Scientist: The target is holo-[acyl-carrier-protein] synthase from an unclassified Helicobacter: MFEVGIDLIHISRIKDASLKYGEHFLRRFLNEDELKLVTLESNINYQKVAGVWALKEACAKALKTGIGRELSFHDMVYFKTSSAPNLTLSPRALEKFKVKKISVSLSHDKDLLIAICNIFKD

The starting nanobody, numbered sequentially like the target, is: EVQLAESGGGLVEPGGSLRLSCAASGRNLYIIIMGWGRQAPGKQRELVATITVSGSTYYVDSVKGRFTISRDNAKNTVYLQMNSLKPEDTAVYYCNAIAKRGNVVTGLSWGQGTQVTVSS

In silico complex, binder last:
């Protein structure tokens, strides 16, 4: 069974929240590895931050759940290969939601960023 | 598909130690996360420990301080060092993995398991 989720955001909104609330905001939805991926020499790449946010939101929508008790931000794990962004779930979440395959994509134009998450389930 | 081969199970006295290992293999695999789960008789399988390719770890509370997970990325092999074993650790221990094949991230794959018995 295939499920799809989409999230559309303004990069500036993520940047503004990051600047207003600092590292506490970032750590609410980024783990340590993800934080390293969006940081270069202490400079935060807010387009990358927005991408990770949108991917996690799209994934939650594809699973038809809110982010909270059933699926936390830290149950969704962003990583990058040489060619593309990727998302997986924690082992607990993969079993809970019976997820067999995940594929994601990102696109942006100026301040707009869209994430798509496609999930194959049992 | 990911093939997982566990070893290192056995019988041990309470307070003893065991070291489990598991090798992952398959075509065109990038192993993202490896770990261990366990299933005691009459109970549901529970996750025990996980480790990412970068070395970040997670443990279920009941084993923290007693179990240590590690991995050898060159061999696609994960290890579970189990110290201070208790009768309640008795279970079949299963290796698990999450991989990327091409542009798709897989779900959780499981091995066939190795028995650990802690006799009182």
């Amino acid at each position: 069974m295939f499920e799809v989720g989409i999230d559309l955001i303004h990069i500036s909104r993520i940047k503004d929240a990051s600047l207003k609330y600092g590292e506490h905001f970032l750590r609410r939805f980024l783990n340590e590895d993800e934080l390293k991926l969006v940081t270069l020499e202490s400079n935060i790449n807010y387009q990358k931050v927005a991408g990770v946010w949108a991917l996690k939101e799209a994934c939650a929508k594809a699973l038809k759940t809110g982010i909270g008790r059933e699926l936390s931000f830290h149950d969704m794990v962003y990583f990058k290969t040489s060619s593309a962004p990727n998302l997986t779930l924690s082992p607990r979440a993969l079993e809970k939601f019976k997820v067999k395959k995940i594929s994601v994509s990102l696109s942006h134009d100026k301040d707009l960023l869209i994430a798509i998450c496609n999930i194959f389930k049992d | 598909e990911v093939q997982l081969a566990e070893s290192g199970g056995g019988l041990v006295e309470p307070g003893g130690s065991l070291r489990l290992s598991c090798a992952a293999s398959g075509r065109n695999l990038y192993i993202i996360i490896m770990g261990w789960g366990r299933q005691a008789p009459g109970k549901q399988r529970e996750l025990v420990a996980t480790i990412t390719v970068s070395g970040s770890t997670y443990y279920v509370d009941s084993v923290k301080g007693r179990f240590t997970i590690s991995r050898d990325n060159a061999k696609n092999t994960v290890y579970l060092q189990m110290n201070s074993l208790k009768p309640e650790d008795t279970a079949v221990y299963y290796c698990n993995a999450i991989a990327k094949r091409g542009n798709v991230v897989t779900g959780l794959s499981w091995g066939q398991g190795t028995q650990v018995t802690v006799s009182s």

Colleague: All structures and binding effects here are model predictions, so experiments might show something different.

Scientist: Is there any binding benefit from I33V with G107A?

Colleague: None, the pair is a predicted liability. Binder Ile33 in CDR1 grazes target Thr88 and Pro91, while Gly107 in CDR3 makes a backbone hydrogen bond with target Lys100. An added methyl might disturb that pairing, but the variant cannot be placed reliably, and neither change can be blamed alone.

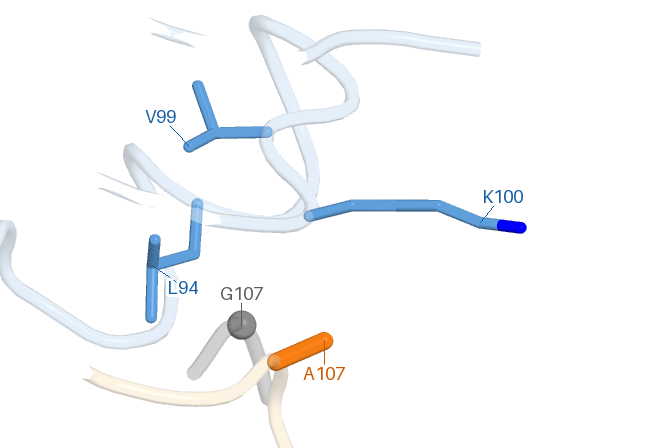
G107A near target Leu94, Val99 and Lys100, with the old side chain gray, the new one orange and target residues blue. The close-ups each come from a single predicted structure, whose polar contacts are dashed; only those that persist from model to model count as bonds in the text.

Scientist: Would you expect I32P to help the binder engage the target?

Colleague: Yes, it should help greatly, and it gives us a new working design. Proline, like isoleucine, rests against target Phe79. Around it, binder Tyr30 now meets that ring too, and binder Lys100 and Asn103 gain hydrogen bonds to target Asn86 and Ser103, respectively, though binder Val105 leaves target Thr88. Proline restricts the backbone, so it may hold CDR1 in a shape that seats the neighboring residues better.

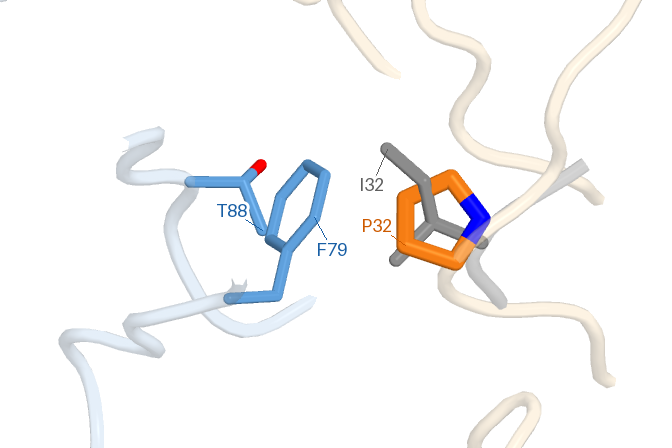
I32P beside target Phe79 and Thr88.

Scientist: Tell me whether S54T with N103S improves affinity.

Colleague: No, predicted affinity is about steady, so neither is kept. In CDR2, Thr54 presses against target Asp33 and hydrogen-bonds to it, where serine only brushes it. In CDR3, replacing Asn103 loses the backbone hydrogen bond to target Ser103. The gain and loss may cancel, or both may matter little.

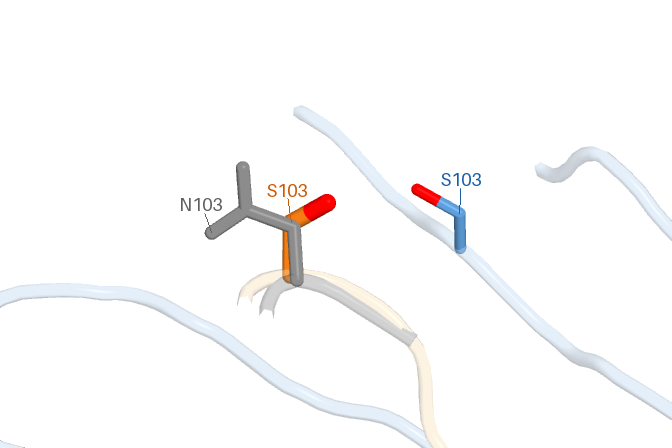
The binder's N103S beside target Ser103.

Scientist: Describe how the S56R variant binds compared with the working design.

Colleague: It is predicted to bind more tightly, and the change is kept. Binder Ser56 in CDR2 hydrogen-bonds to target Asp33. Arginine makes that a salt bridge and also lies against target Asn31. Its positive charge and longer reach probably suit this acidic spot.

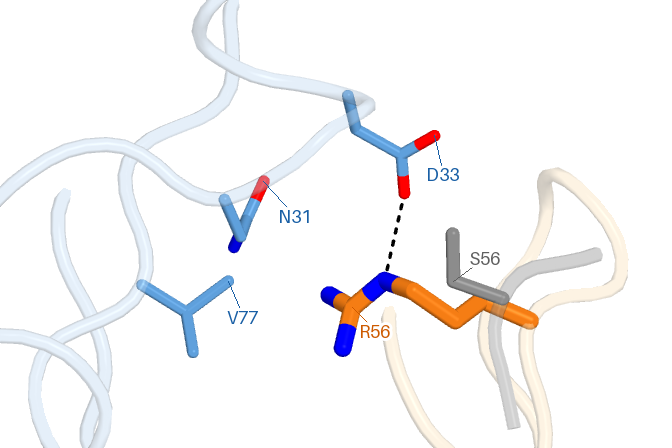
S56R with target Asn31, Asp33 and Val77.

Scientist: What is the expected outcome of S54G?

Colleague: Probably unchanged binding, so the working design stays. In this design binder Ser54 hydrogen-bonds to target Asp33. Glycine gives up that bond, while binder Ile33 gains contact with target Pro91. The hydroxyl seems dispensable, perhaps because binder Arg56 already engages the same carboxylate.

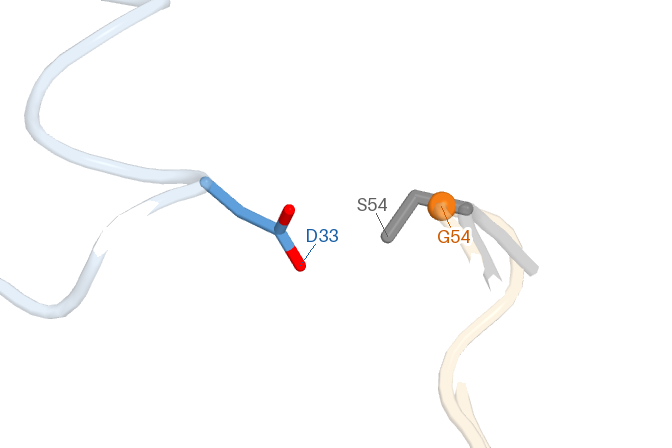
S54G beside target Asp33.

Scientist: Does N103G bring any benefit?

Colleague: No predicted benefit and no harm, and it is not adopted. Binder Asn103 has a backbone hydrogen bond to target Ser103, which glycine only skims. Meanwhile binder Lys100 gains a hydrogen bond to target Thr81. This part of CDR3 appears to tolerate a smaller residue.

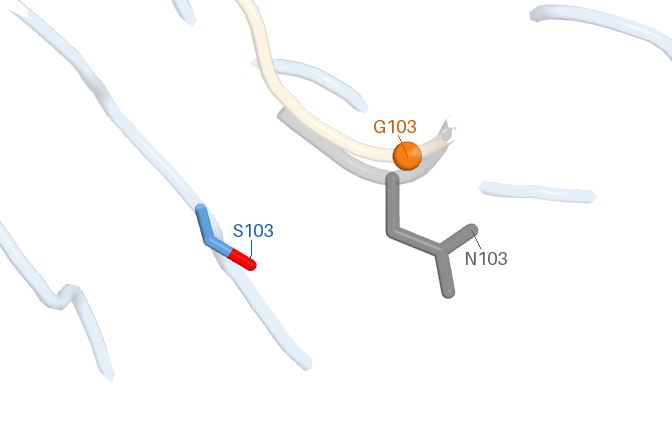
The binder's N103G near target Ser103.

Scientist: Would you expect T50I to help engagement?

Colleague: No, it should hinder engagement severely, so threonine stays. Binder Thr50 in CDR2 sits against target Pro91. Isoleucine replaces its hydroxyl with a larger hydrocarbon group, which might crowd the proline or remove a polar interaction that supports the binder's shape. That is tentative, because the variant has no dependable bound structure.

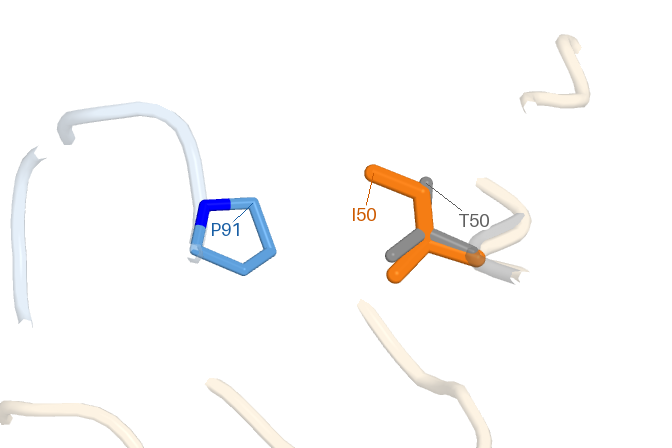
T50I near target Pro91, with the variant laid onto the earlier design's pose.

Scientist: Can you tell me whether K100Y with G107A improves affinity?

Colleague: No, predicted affinity drops sharply, and both are discarded. Binder Lys100 lies along target Thr81 and Asn86, hydrogen-bonding to the latter, and binder Gly107 pairs with the backbone of the target's own Lys100. A bulky ring or an added methyl could upset these contacts, but the variant's placement is uncertain. G107A is common to this trial and the first, which makes it a suspect without isolating it.

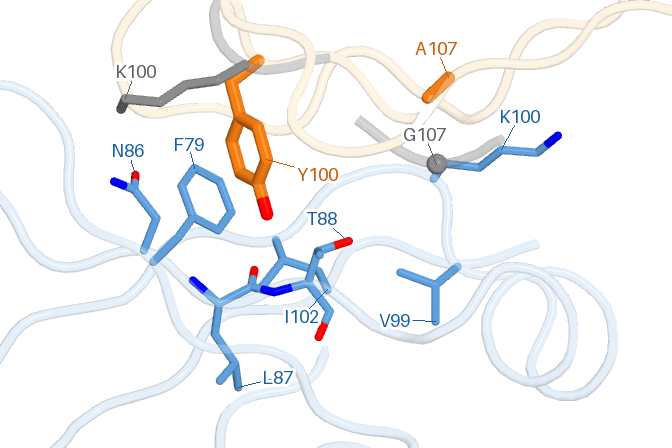
K100Y and G107A overlaid on the earlier design's pose, near target Phe79, Asn86, Thr88 and Lys100.

Scientist: How does the K100Q variant compare with the working design?

Colleague: It is modelled to bind about as well, and lysine stays. Glutamine preserves the contacts with target Thr81 and Asn86, adds a hydrogen bond to that threonine and reaches target Phe79. Binder Ile33 also meets target Pro91. The positive charge therefore seems unnecessary, and extra contacts do not automatically bring an advantage.

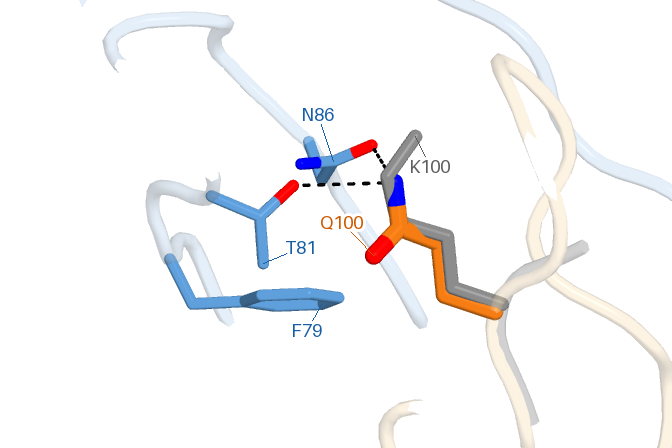
K100Q with target Phe79, Thr81 and Asn86.

Scientist: What outcome is expected from V105T with G107N?

Colleague: Probably much diminished binding, so neither goes forward. Binder Val105 touches target Phe79 and pairs backbone to backbone with target Ile102, as binder Gly107 does with target Lys100. Threonine puts a hydroxyl into a nonpolar contact, and asparagine adds bulk where there is no side chain. Either could unsettle the pairing, but there is no trustworthy pose to show it.

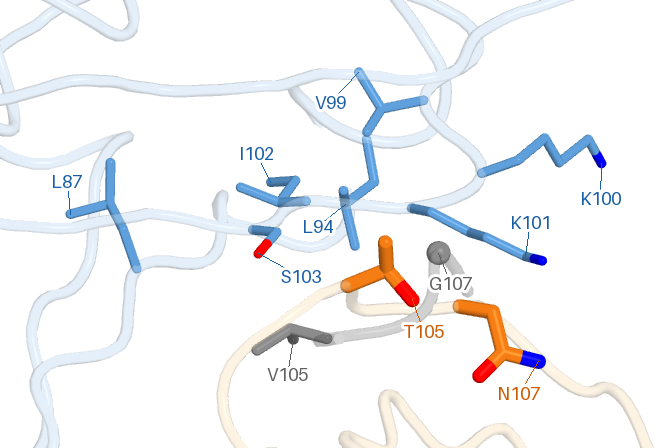
V105T and G107N superimposed on the earlier design's pose, near target Leu94, Lys100, Lys101 and Ile102.

Scientist: Any binding benefit from S54G with I98V?

Colleague: Yes, a predicted benefit, and both enter the working design. Binder Gly54 again gives up the hydrogen bond to target Asp33, and binder Ile33 again gains target Pro91. In CDR3, Ile98 contacts target Thr88, Pro91 and Leu94, whereas valine keeps only Thr88. Since S54G alone is neutral, I98V is the likely contributor, by itself or in combination. A smaller side chain may ease crowding, though the contacts alone do not explain the gain.

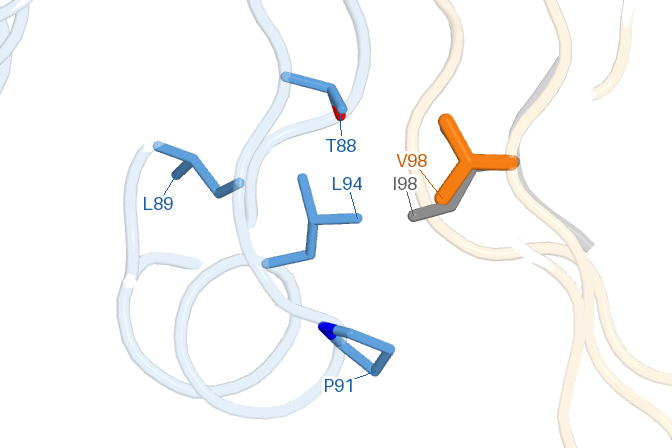
I98V among target Thr88, Leu89, Pro91 and Leu94.

Scientist: Would you expect L108P to help the binder engage?

Colleague: No, it should be a major hindrance, so leucine stays. Binder Leu108 in CDR3 covers Pro91, Leu94 and Glu95 on a target helix, and proline reaches only Leu94. Binder Leu47, Thr50 and Val105 also lose target Arg92, Pro91 and Asn86, respectively. New contacts from binder Val98 to target Leu94 and binder Val105 to target Thr88 apparently cannot make up for the poorer fit against the helix.

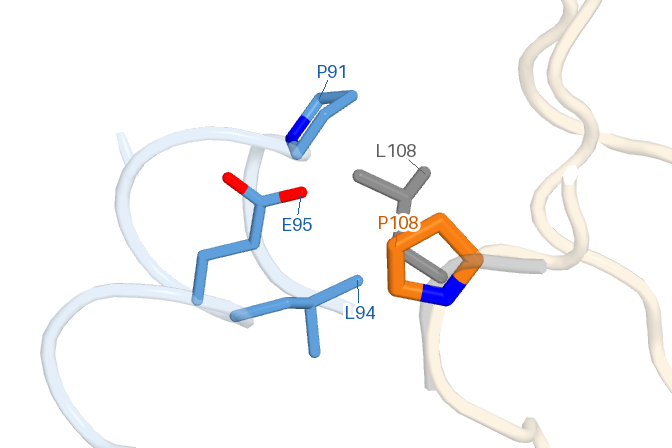
L108P against target Pro91, Leu94 and Glu95.

Scientist: Tell me whether P32I with V104E improves affinity.

Colleague: No, computed affinity falls steeply, and the pair is dropped. Binder Ile32 still meets target Phe79. In CDR3, Glu104 keeps valine's contact with target Lys101 and adds a salt bridge. These contacts do not account for the fall, but the earlier gain from I32P points toward the loss of proline.

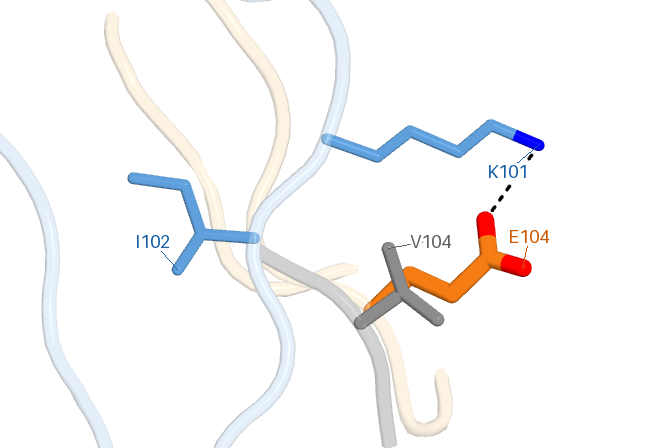
V104E beside target Lys101 and Ile102.

Scientist: Describe how the I33F variant binds relative to the working design.

Colleague: It is predicted to bind far more weakly and is set aside. Binder Ile33 nestles against target Thr88 and Pro91. Phenylalanine keeps both and extends to target Val77, but binder Thr52 loses its hydrogen bond to target Asp33. The larger ring may push CDR2 out of position.

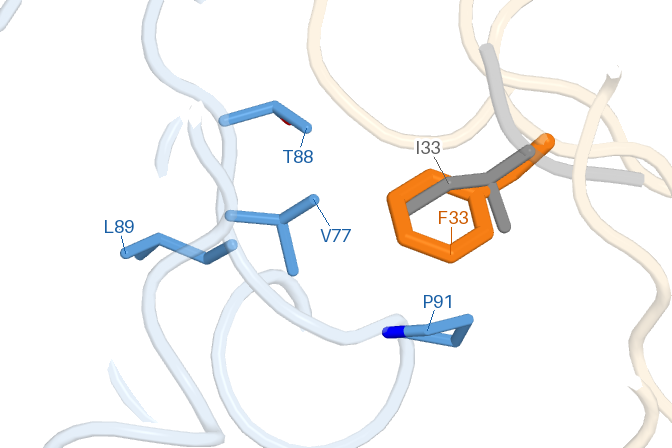
I33F among target Val77, Thr88, Leu89 and Pro91.

Scientist: What is the expected outcome of N103G on the present working design?

Colleague: Probably unchanged binding, and asparagine stays. Binder Asn103 now only grazes target Ile102 and Ser103, and glycine retains a faint contact with the latter. There seems to be little here to lose.

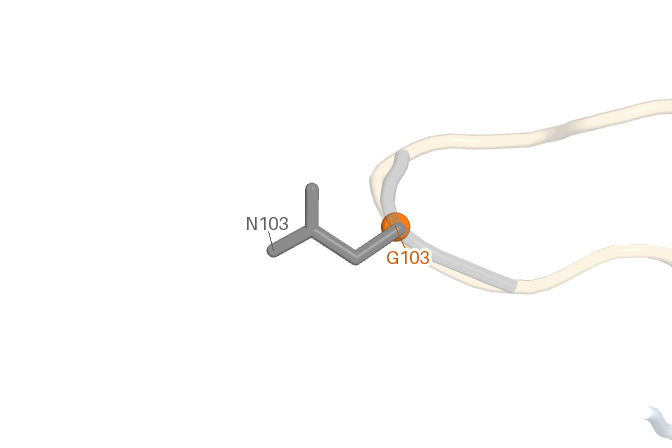
N103G, with no target residue close enough to be drawn.

Scientist: Is there any benefit from V104E alone?

Colleague: Neither benefit nor harm is predicted, so valine stays. Both side chains lie against target Lys101, and glutamate's added salt bridge may only repay the cost of drawing charges away from water. This trial also implicates P32I in the steep loss when the two changes come together.

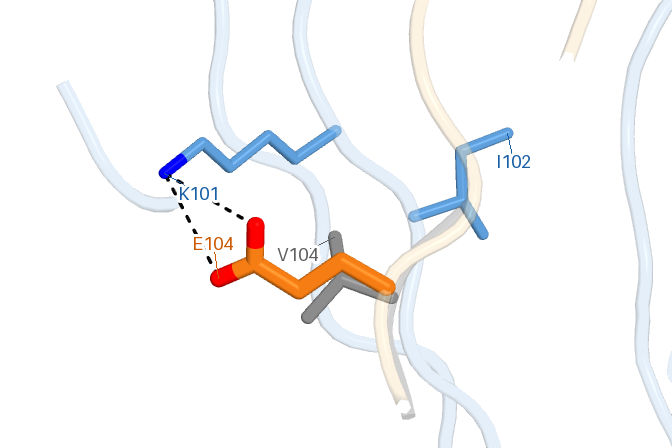
V104E with target Lys101 and Ile102.

Scientist: Would you expect T52D to help engagement?

Colleague: No, it should hinder it badly, and it is not kept. Binder Thr52 in CDR2 hydrogen-bonds to target Asp33. Aspartate replaces that hydroxyl donor with a negative charge close to the target's carboxylate, probably turning attraction into repulsion.

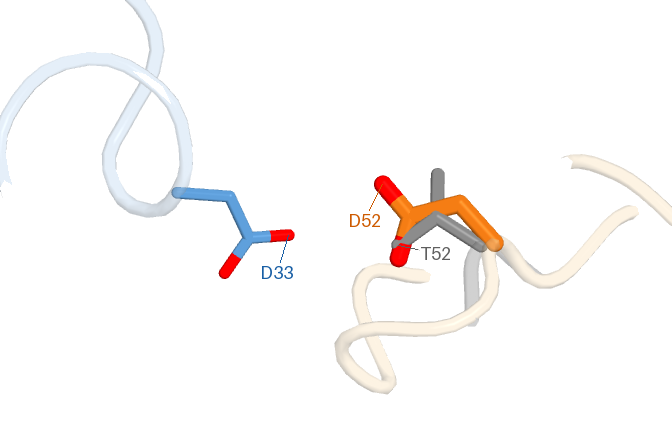
T52D beside target Asp33.

Scientist: Which design is best overall?

Colleague: The one carrying I32P, S54G, S56R and I98V, which has a confidently modelled interface and is predicted to bind far better than the start: EVQLAESGGGLVEPGGSLRLSCAASGRNLYIPIMGWGRQAPGKQRELVATITVGGRTYYVDSVKGRFTISRDNAKNTVYLQMNSLKPEDTAVYYCNAVAKRGNVVTGLSWGQGTQVTVSS

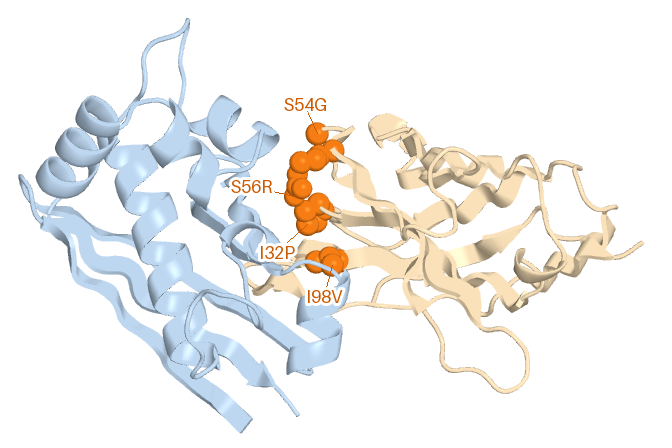
The whole final complex, with the target pale blue, the binder pale orange and the side chains that differ from the start as orange spheres.

Scientist: What does this target want from a binder?

Colleague: The predictions favor a closely fitted, mostly nonpolar surface. Target Phe79 is met by binder Tyr30, Pro32 and Val105, with proline strongly preferred to isoleucine at 32. Target Thr88 and the helix from Pro91 to Glu95 are covered by binder Ile33, Leu47, Thr50, Val98 and Leu108, while binder Trp110 hydrogen-bonds to target Glu95. Moderate size suits this patch, so avoid phenylalanine at binder position 33 and isoleucine at 50, and keep leucine over proline at 108.

They also favor preserving the backbone pairing of binder Val105 and Gly107 with target Ile102 and Lys100. Every variant replacing that glycine fares worse, although each carries a second change.

Near target Asp33, they favor a hydrogen-bond donor at binder position 52, where aspartate should be avoided, and arginine at 56. In the final model that arginine keeps its contact with target Asn31 but not the salt bridge, so its reach may matter as well as its charge. Binder positions 54, 100, 103 and 104 look more forgiving: small residues at 54 and 103, glutamine at 100 and glutamate at 104 all leave predicted binding about the same.